# A nanobody interface with an Undibacterium nuclear transport factor 2 family protein

The binder covers a surface made of a helical stretch, neighbouring strands and a proline-containing loop on a nuclear transport factor 2 family protein from Undibacterium. All structures and binding changes here are computed predictions, not laboratory measurements.

Target sequence: MEHAEKVALIQRYLDEYQAFHLVGMLDCLHEQVHFQYIANGSVQVSTEGKDAFRQLAEGSAGLFSARQQTITDLREEGDVMHADIAFRGTLAQATPDGLQAGTEIQLQGRSEFRFQDGCILSVSEIIG

Starting nanobody (VHH): EVQLVESGGGLVQAGGSLRLSCVASGIEYPLLYAAWYRQPPGNERDWVATIFFNKITYADSVKGRFTVSRDNAKNTLYLQMNSLEPEDTATYYCWDGFYRIWGQGTLVTVSS

Predicted structure:
Amino acid sequence: MEHAEKVALIQRYLDEYQAFHLVGMLDCLHEQVHFQYIANGSVQVSTEGKDAFRQLAEGSAGLFSARQQTITDLREEGDVMHADIAFRGTLAQATPDGLQAGTEIQLQGRSEFRFQDGCILSVSEIIG
Amino acid sequence: EVQLVESGGGLVQAGGSLRLSCVASGIEYPLLYAAWYRQPPGNERDWVATIFFNKITYADSVKGRFTVSRDNAKNTLYLQMNSLEPEDTATYYCWDGFYRIWGQGTLVTVSS
């Protein structure tokens, strides 16, 4: 894939994420997609394949009434696209420990994307 | 179908310890957003502790005595309860925040 095609695919994936269009997100992904969420250097979740990704995405989508990942910088290094991400989300429901519905969550992080067969083969979301 | 099953409840003397387990089934990822609650006899269900990814928070009444941990390989959430007091007597429930479902509960009785 050319650099411009990778950029377009990442942006399409994030547009579908923000729109809560799970099928559209999955259409950007390779059947064998690998997903990781890494916090403070520790892998918190790792999934293999579209079915596991779909279940995780369904569960986590319910946390928010609105969500957005904005690319603030994007670089290609080798076979990896590195994106700096500004996350903004609005909680859909109160949490057990006292955050209320409507609370806005803001996080800075980065994502790493790899590609195969015109699809996103891996996504690593990295916070901290 | 996502299900949560608690176990490990029982009778324990004051000052003792128990470890509760919550096993999740029908989920292909860890219990990333979950909580422990308890319902003392004749009272409302009270929040005990929450785990959100790598972040754990506790109610003031259990802080320093109770510890939450997670075993991702077994898809199991634990509540280690130390220095138990009669006031800790309750049915303990596991809750999943992604699907907002409850387990059936496990009874803990702390005798003086």

Numbering is sequential along each chain and follows no antibody scheme. Each step applies script-chosen binder mutations to the current lead, initially the starting nanobody.

## Contacts across the three CDRs

Step 1 combines T57L in CDR2 with G97S in CDR3. Binder T57 hydrogen-bonds to target D97, while G97 grazes target L63. The pair pushes predicted binding sharply downward. No reliable pose emerges, so contacts cannot explain the result, although leucine cannot supply threonine's side-chain hydrogen bond.

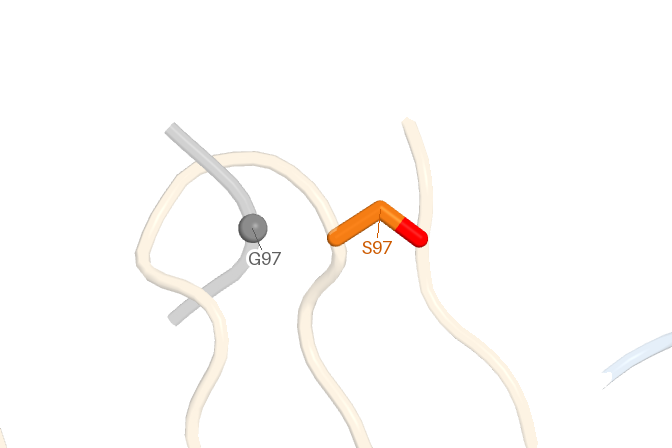
G97S is shown with no target residue near enough to draw; close-ups colour old side chains gray, new ones orange and target residues blue. Each close-up shows one of several predicted models, with close polar atoms joined by dashes; the discussion ignores those that don't recur across predictions.

Step 2 introduces L32F in CDR1 and Y99W in CDR3, replacing residues that rest on target V45 and brush target Q55, respectively. Carrying both, the binder forms a weaker predicted interaction than the current lead. F32 stays on target V45, and W99 only skims target Q55, E58 and G59. The added bulk seems to buy little packing, but either mutation could cause the decline.

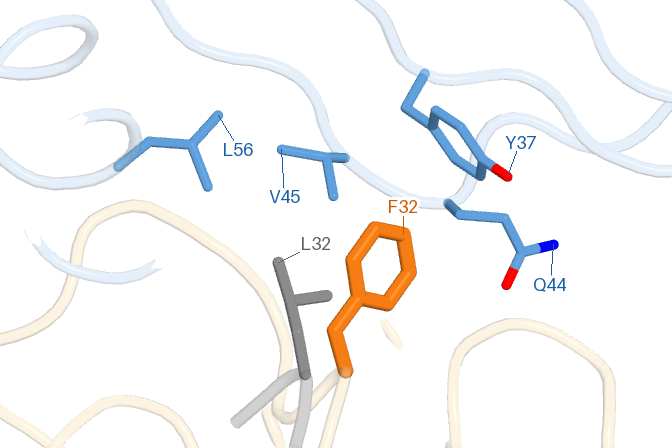
L32F is shown with target Y37, Q44, V45 and L56.

Step 3 makes L32S alone, again replacing the leucine on target V45. The variant is predicted to bind more avidly than the current lead and takes its place. S32 has only marginal contact with target V45 and L56, but framework R70 gains a hydrogen bond to the target Q44 backbone, and binder F98 reaches target L56. A smaller side chain may let the surrounding interface settle closer.

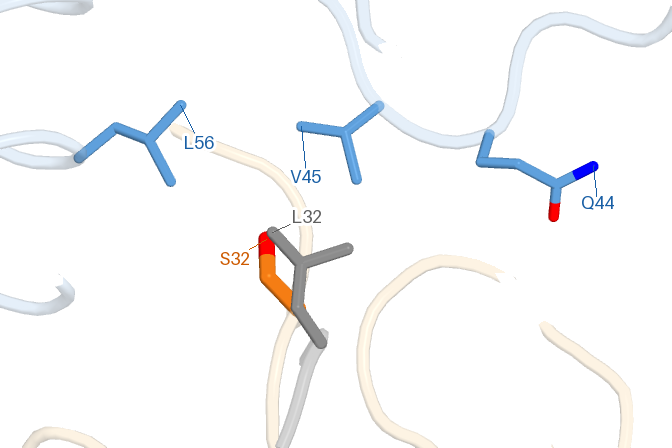
L32S is shown with target Q44, V45 and L56.

Step 4 pairs A35G in CDR1 with F98Y in CDR3. A35 touches target P96, and F98 lies against target L56, G59, S60 and L63. These mutations drive computed binding steeply downward, and the complex cannot be modelled with confidence. A hydroxyl may fit poorly against this largely nonpolar helical patch, or glycine may loosen the binder near target P96.

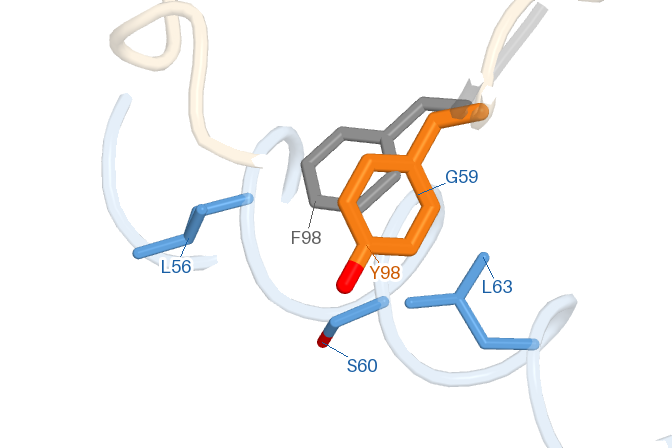
F98Y, overlaid on the earlier design's pose, is shown with target L56, G59, S60 and L63.

## The strands and the adjoining helix

Step 5 combines Y29N in CDR1 with F53V in CDR2. Y29 contacts target Q55 and L56, while F53 covers target strand residues Y37 and V45. With these changes, the modelled interaction is far weaker than that of the current lead. The pose is uncertain, though losing aromatic surface at both sites is a plausible cause.

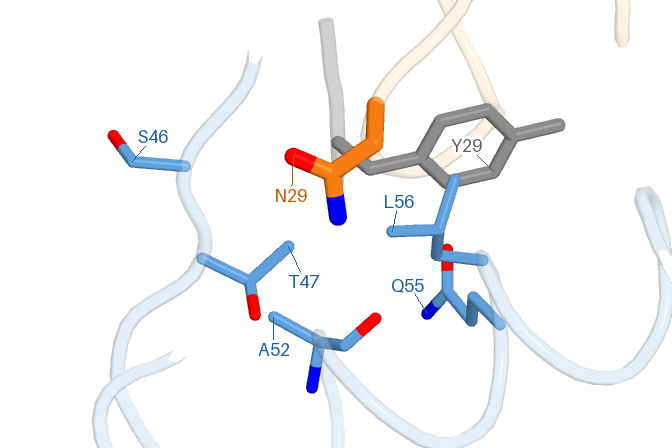
Y29N, overlaid on the earlier design's pose, is shown with target S46, T47, A52, Q55 and L56.

Step 6 applies Y29L alone to the tyrosine on target Q55 and L56. The variant is expected to bind much less avidly than the current lead. It has no dependable pose, and the result suggests that hydrophobicity alone cannot replace this tyrosine.

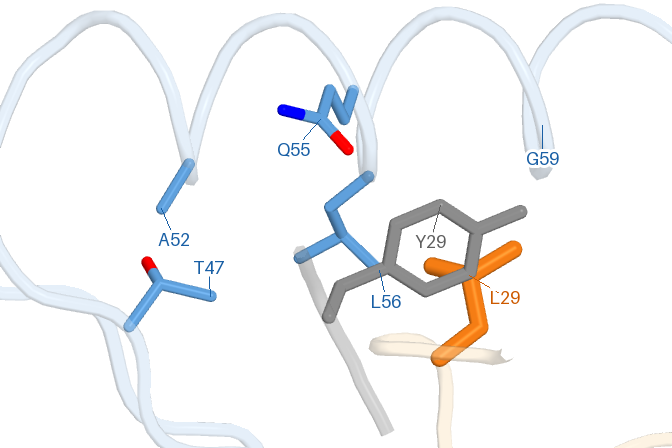
Y29L is shown with target T47, A52, Q55, L56 and G59.

Step 7 introduces F53W and N54G in CDR2. F53 sits on target Y37 and V45; N54 hydrogen-bonds to target Y37 and packs against it, A39 and Q44. Together the mutations move predicted binding upward, and both are carried forward. W53 spans target F35, Y37, V45 and L56, whereas G54 merely brushes target Q44. The larger ring may fill this hydrophobic patch better, with glycine making room, but their contributions are not separated.

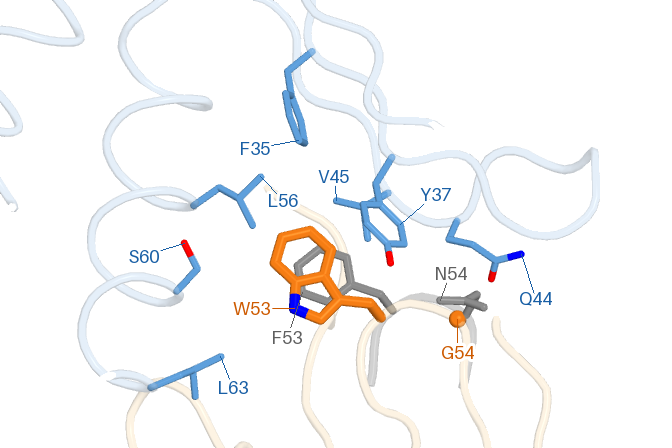
F53W and N54G are shown with target F35, Y37, Q44, V45, L56, S60 and L63.

Step 8 makes Y29F, removing the hydroxyl from the ring on target Q55 and L56. Carrying it, the binder forms a far weaker predicted interaction than the current lead. F29 keeps those contacts, but binder E28 loses its backbone hydrogen bond to target Q55, and F98 leaves target L56. A polar tip may help position CDR1, although the contacts reveal no direct role for the hydroxyl.

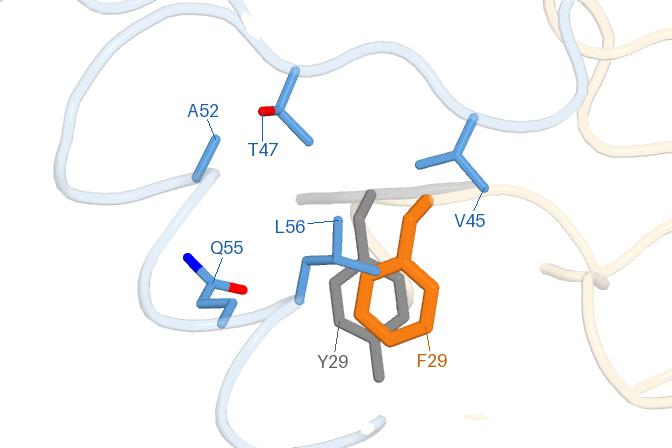
Y29F is shown with target V45, T47, A52, Q55 and L56.

## Aromatic residues around target L63

Step 9 applies Y33H to the CDR1 residue bridging target L63 in the helix and P96 in the loop. The variant is predicted to bind less avidly than the current lead. H33 retains target L63 but loses P96, perhaps because its smaller ring cannot span the gap.

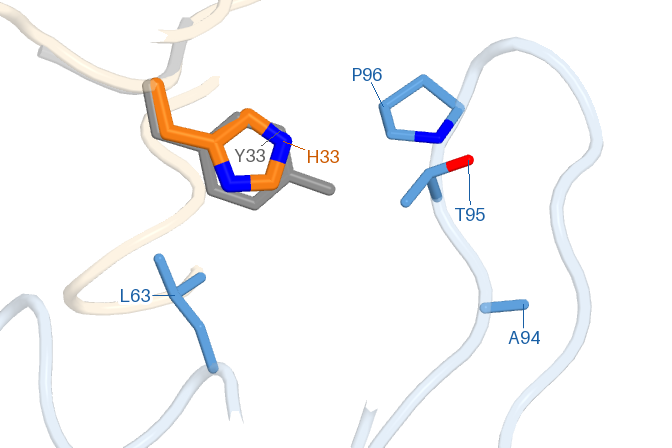
Y33H is shown with target L63, A94, T95 and P96.

Step 10 combines W53M and F98S. W53 covers target F35, Y37, V45 and L56, and F98 covers target L56, G59, S60 and L63. The pair sends computed binding far downward. S98 keeps only target G59, while M53 shifts to target F87 and L107 and makes a backbone hydrogen bond to target Y37. Binder F52 also trades target L63 for L91, suggesting that the interface rearranges unfavourably without the two rings.

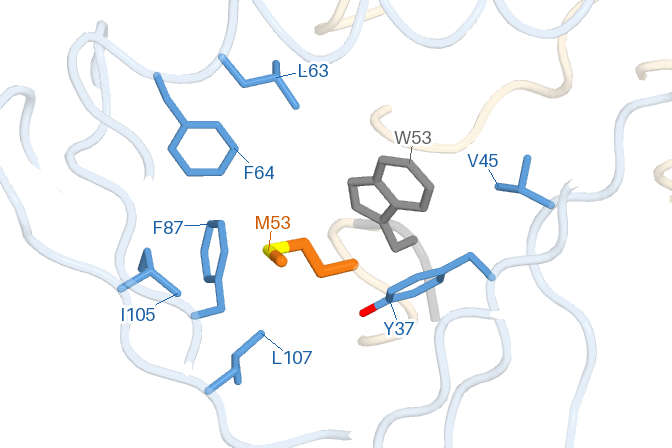
W53M is shown with target Y37, V45, L63, F64, F87, I105 and L107.

## CDR1 against target D51 to L56

Step 11 introduces E28D and Y29R. E28 contacts target A52 and Q55, bonding to the latter through its backbone, and Y29 rests on target Q55 and L56. The modelled interaction roughly matches that of the current lead, which is retained. R29 preserves the tyrosine's contacts, possibly because it too is long with a polar end. D28 adds a hydrogen bond to target Q55, a gain perhaps offset by the nearby negative charge of target D51 and a lost hydrogen bond from binder R70 to target Q44.

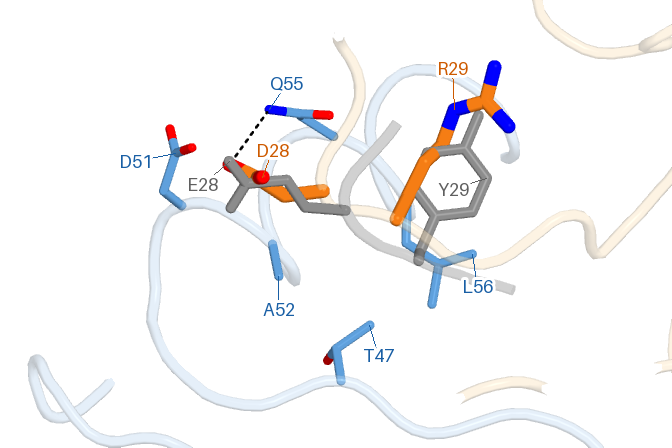
E28D and Y29R are shown with target T47, D51, A52, Q55 and L56.

Step 12 makes Y29T at the same contact with target Q55 and L56. The variant is expected to bind less avidly than the current lead. T29 keeps these partners and adds target T47 and A52, while binder E28 loses target A52. The short, branched side chain may draw CDR1 into a less favourable position despite its extra neighbours.

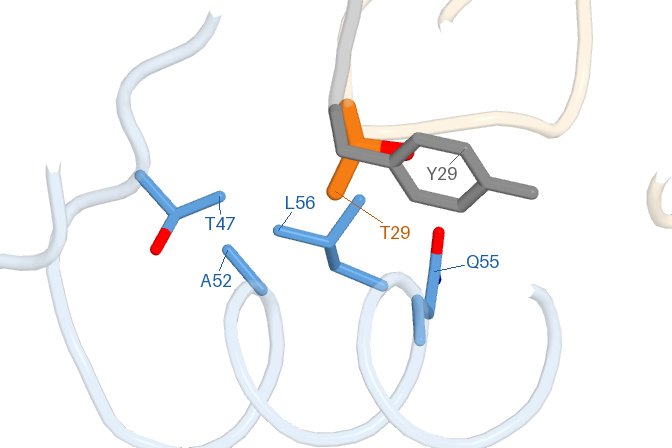
Y29T is shown with target T47, A52, Q55 and L56.

Step 13 pairs E28L, at the residue on target A52 and Q55, with G54N, at the glycine grazing target Q44. These mutations lower predicted binding. L28 keeps the earlier contacts and adds target D51, and N54 recovers its hydrogen bond to target Y37, but binder R70 loses one to target Q44. Leucine may be a poor neighbour for aspartate, or asparagine may constrain CDR2.

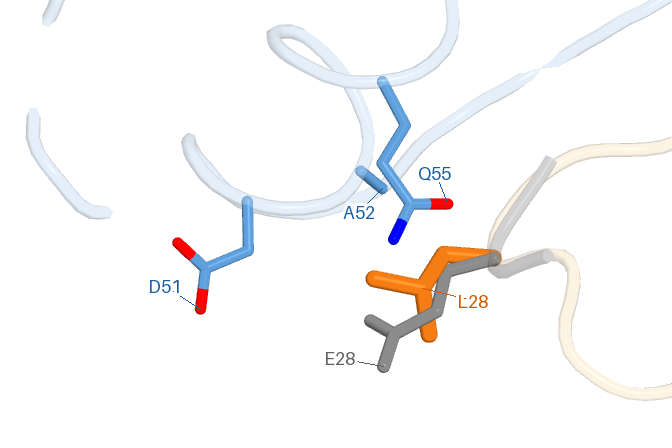
E28L is shown with target D51, A52 and Q55.

## The helix face and the proline loop

Step 14 combines Y33Q and F98T. Y33 links target L63 and P96, while F98 lies on target L56, G59, S60 and L63. With both replaced, the computed interaction is much weaker than that of the current lead. No trustworthy pose is available, but smaller polar residues probably cover these surfaces poorly.

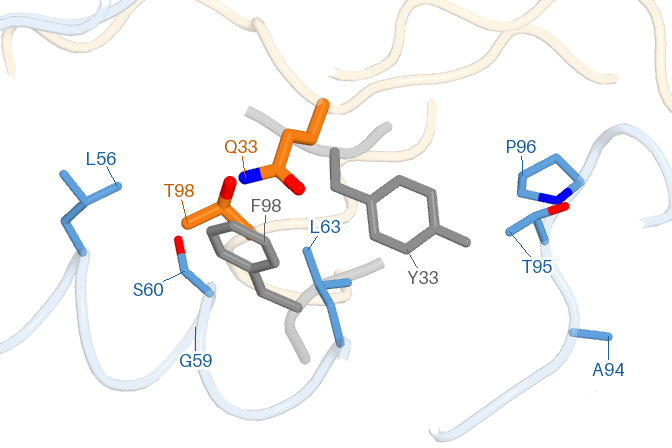
F98T and Y33Q are shown with target L56, G59, S60, L63, A94, T95 and P96.

Step 15 introduces E28K and Y99W. E28 sits against target A52 and Q55, and Y99 lightly touches target Q55. The variant is predicted to bind more avidly than the current lead and replaces it. K28 forms a salt bridge with target D51, W99 packs against target E58 and G59, and binder G26 gains a backbone hydrogen bond to target Q55. These gains appear to outweigh K28's proximity to positively charged target R54 and the loss of binder T57's hydrogen bond to target D97. Neither mutation is isolated, and the opposite result with Y99W in step 2 may reflect its different partner or background.

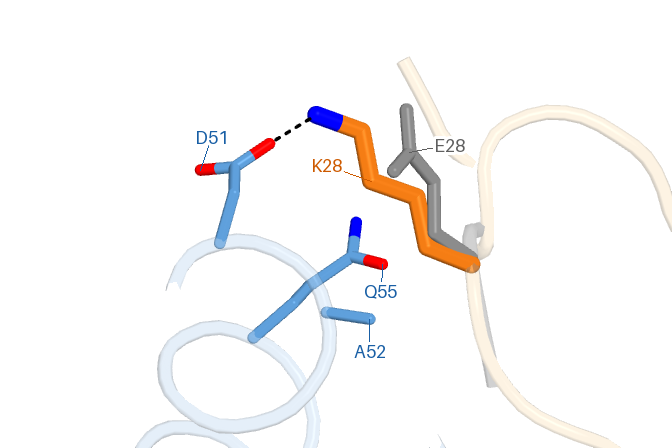
E28K is shown with target D51, A52 and Q55.

Step 16 makes S32P and Y33L. S32 skims target V45 and L56, and Y33 bridges target L63 and P96. The pair pushes modelled binding sharply downward. P32 rests on target V45, but L33 loses target P96 and scarcely reaches L63, while binder W53 leaves target L56. The missing ring, a backbone constrained by proline, or both may be responsible.

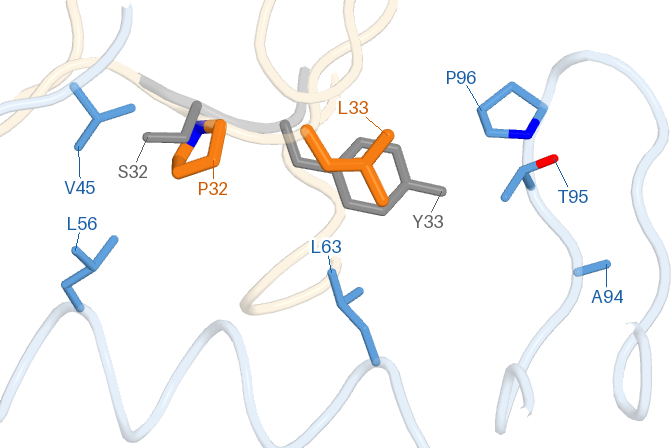
Y33L and S32P are shown with target V45, L56, L63, A94, T95 and P96.

Step 17 combines Y29F and Y33F, removing hydroxyls from the ring on target Q55 and L56 and the ring on target L63 and P96. Carrying both, the binder forms a far weaker predicted interaction than the current lead. Its pose is unresolved. Because Y29F alone is strongly unfavourable in step 8, this says little about Y33F.

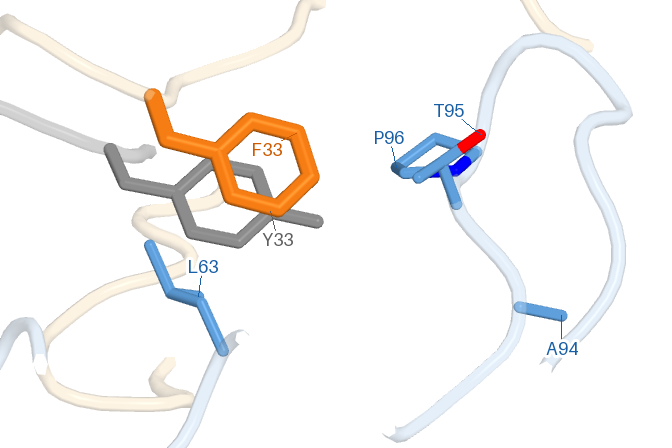
Y33F is shown with target L63, A94, T95 and P96.

## The complete interface

The best design comes from step 15 and carries E28K, L32S, F53W, N54G and Y99W. Its interface is modelled with confidence, and it is predicted to bind far better than the starting nanobody.

Final sequence: EVQLVESGGGLVQAGGSLRLSCVASGIKYPLSYAAWYRQPPGNERDWVATIFWGKITYADSVKGRFTVSRDNAKNTLYLQMNSLEPEDTATYYCWDGFWRIWGQGTLVTVSS

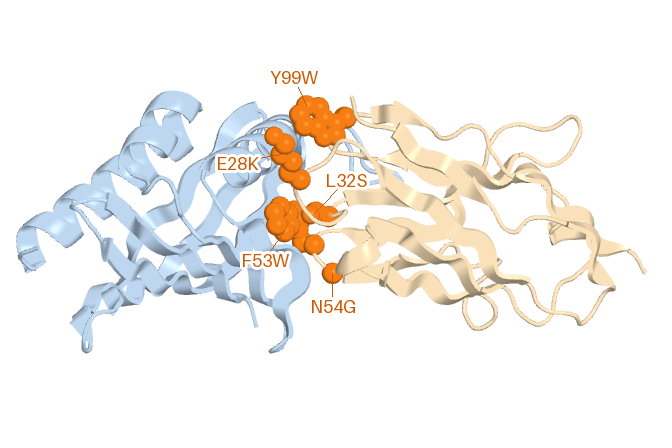
The whole final complex is shown with the target pale blue, the binder pale orange and side chains that differ from the start as orange spheres.

The predictions favour aromatic coverage of this target: binder W53 on target Y37, V45 and L56, F98 along the helix, and Y33 between target L63 and P96. Binder A35, Y37, W47 and W95 further surround that proline. At binder position 29, they favour tyrosine against target Q55 and L56, with arginine tolerated alongside E28D.

Around this core, they favour a small serine at binder position 32, glycine at 54 together with W53, and lysine at 28, facing target D51, together with W99. They disfavour phenylalanine, leucine or threonine at 29 and histidine at 33. Every variant replacing binder F98 also fares far worse, although each carries another mutation, so the predictions favour leaving that ring in place.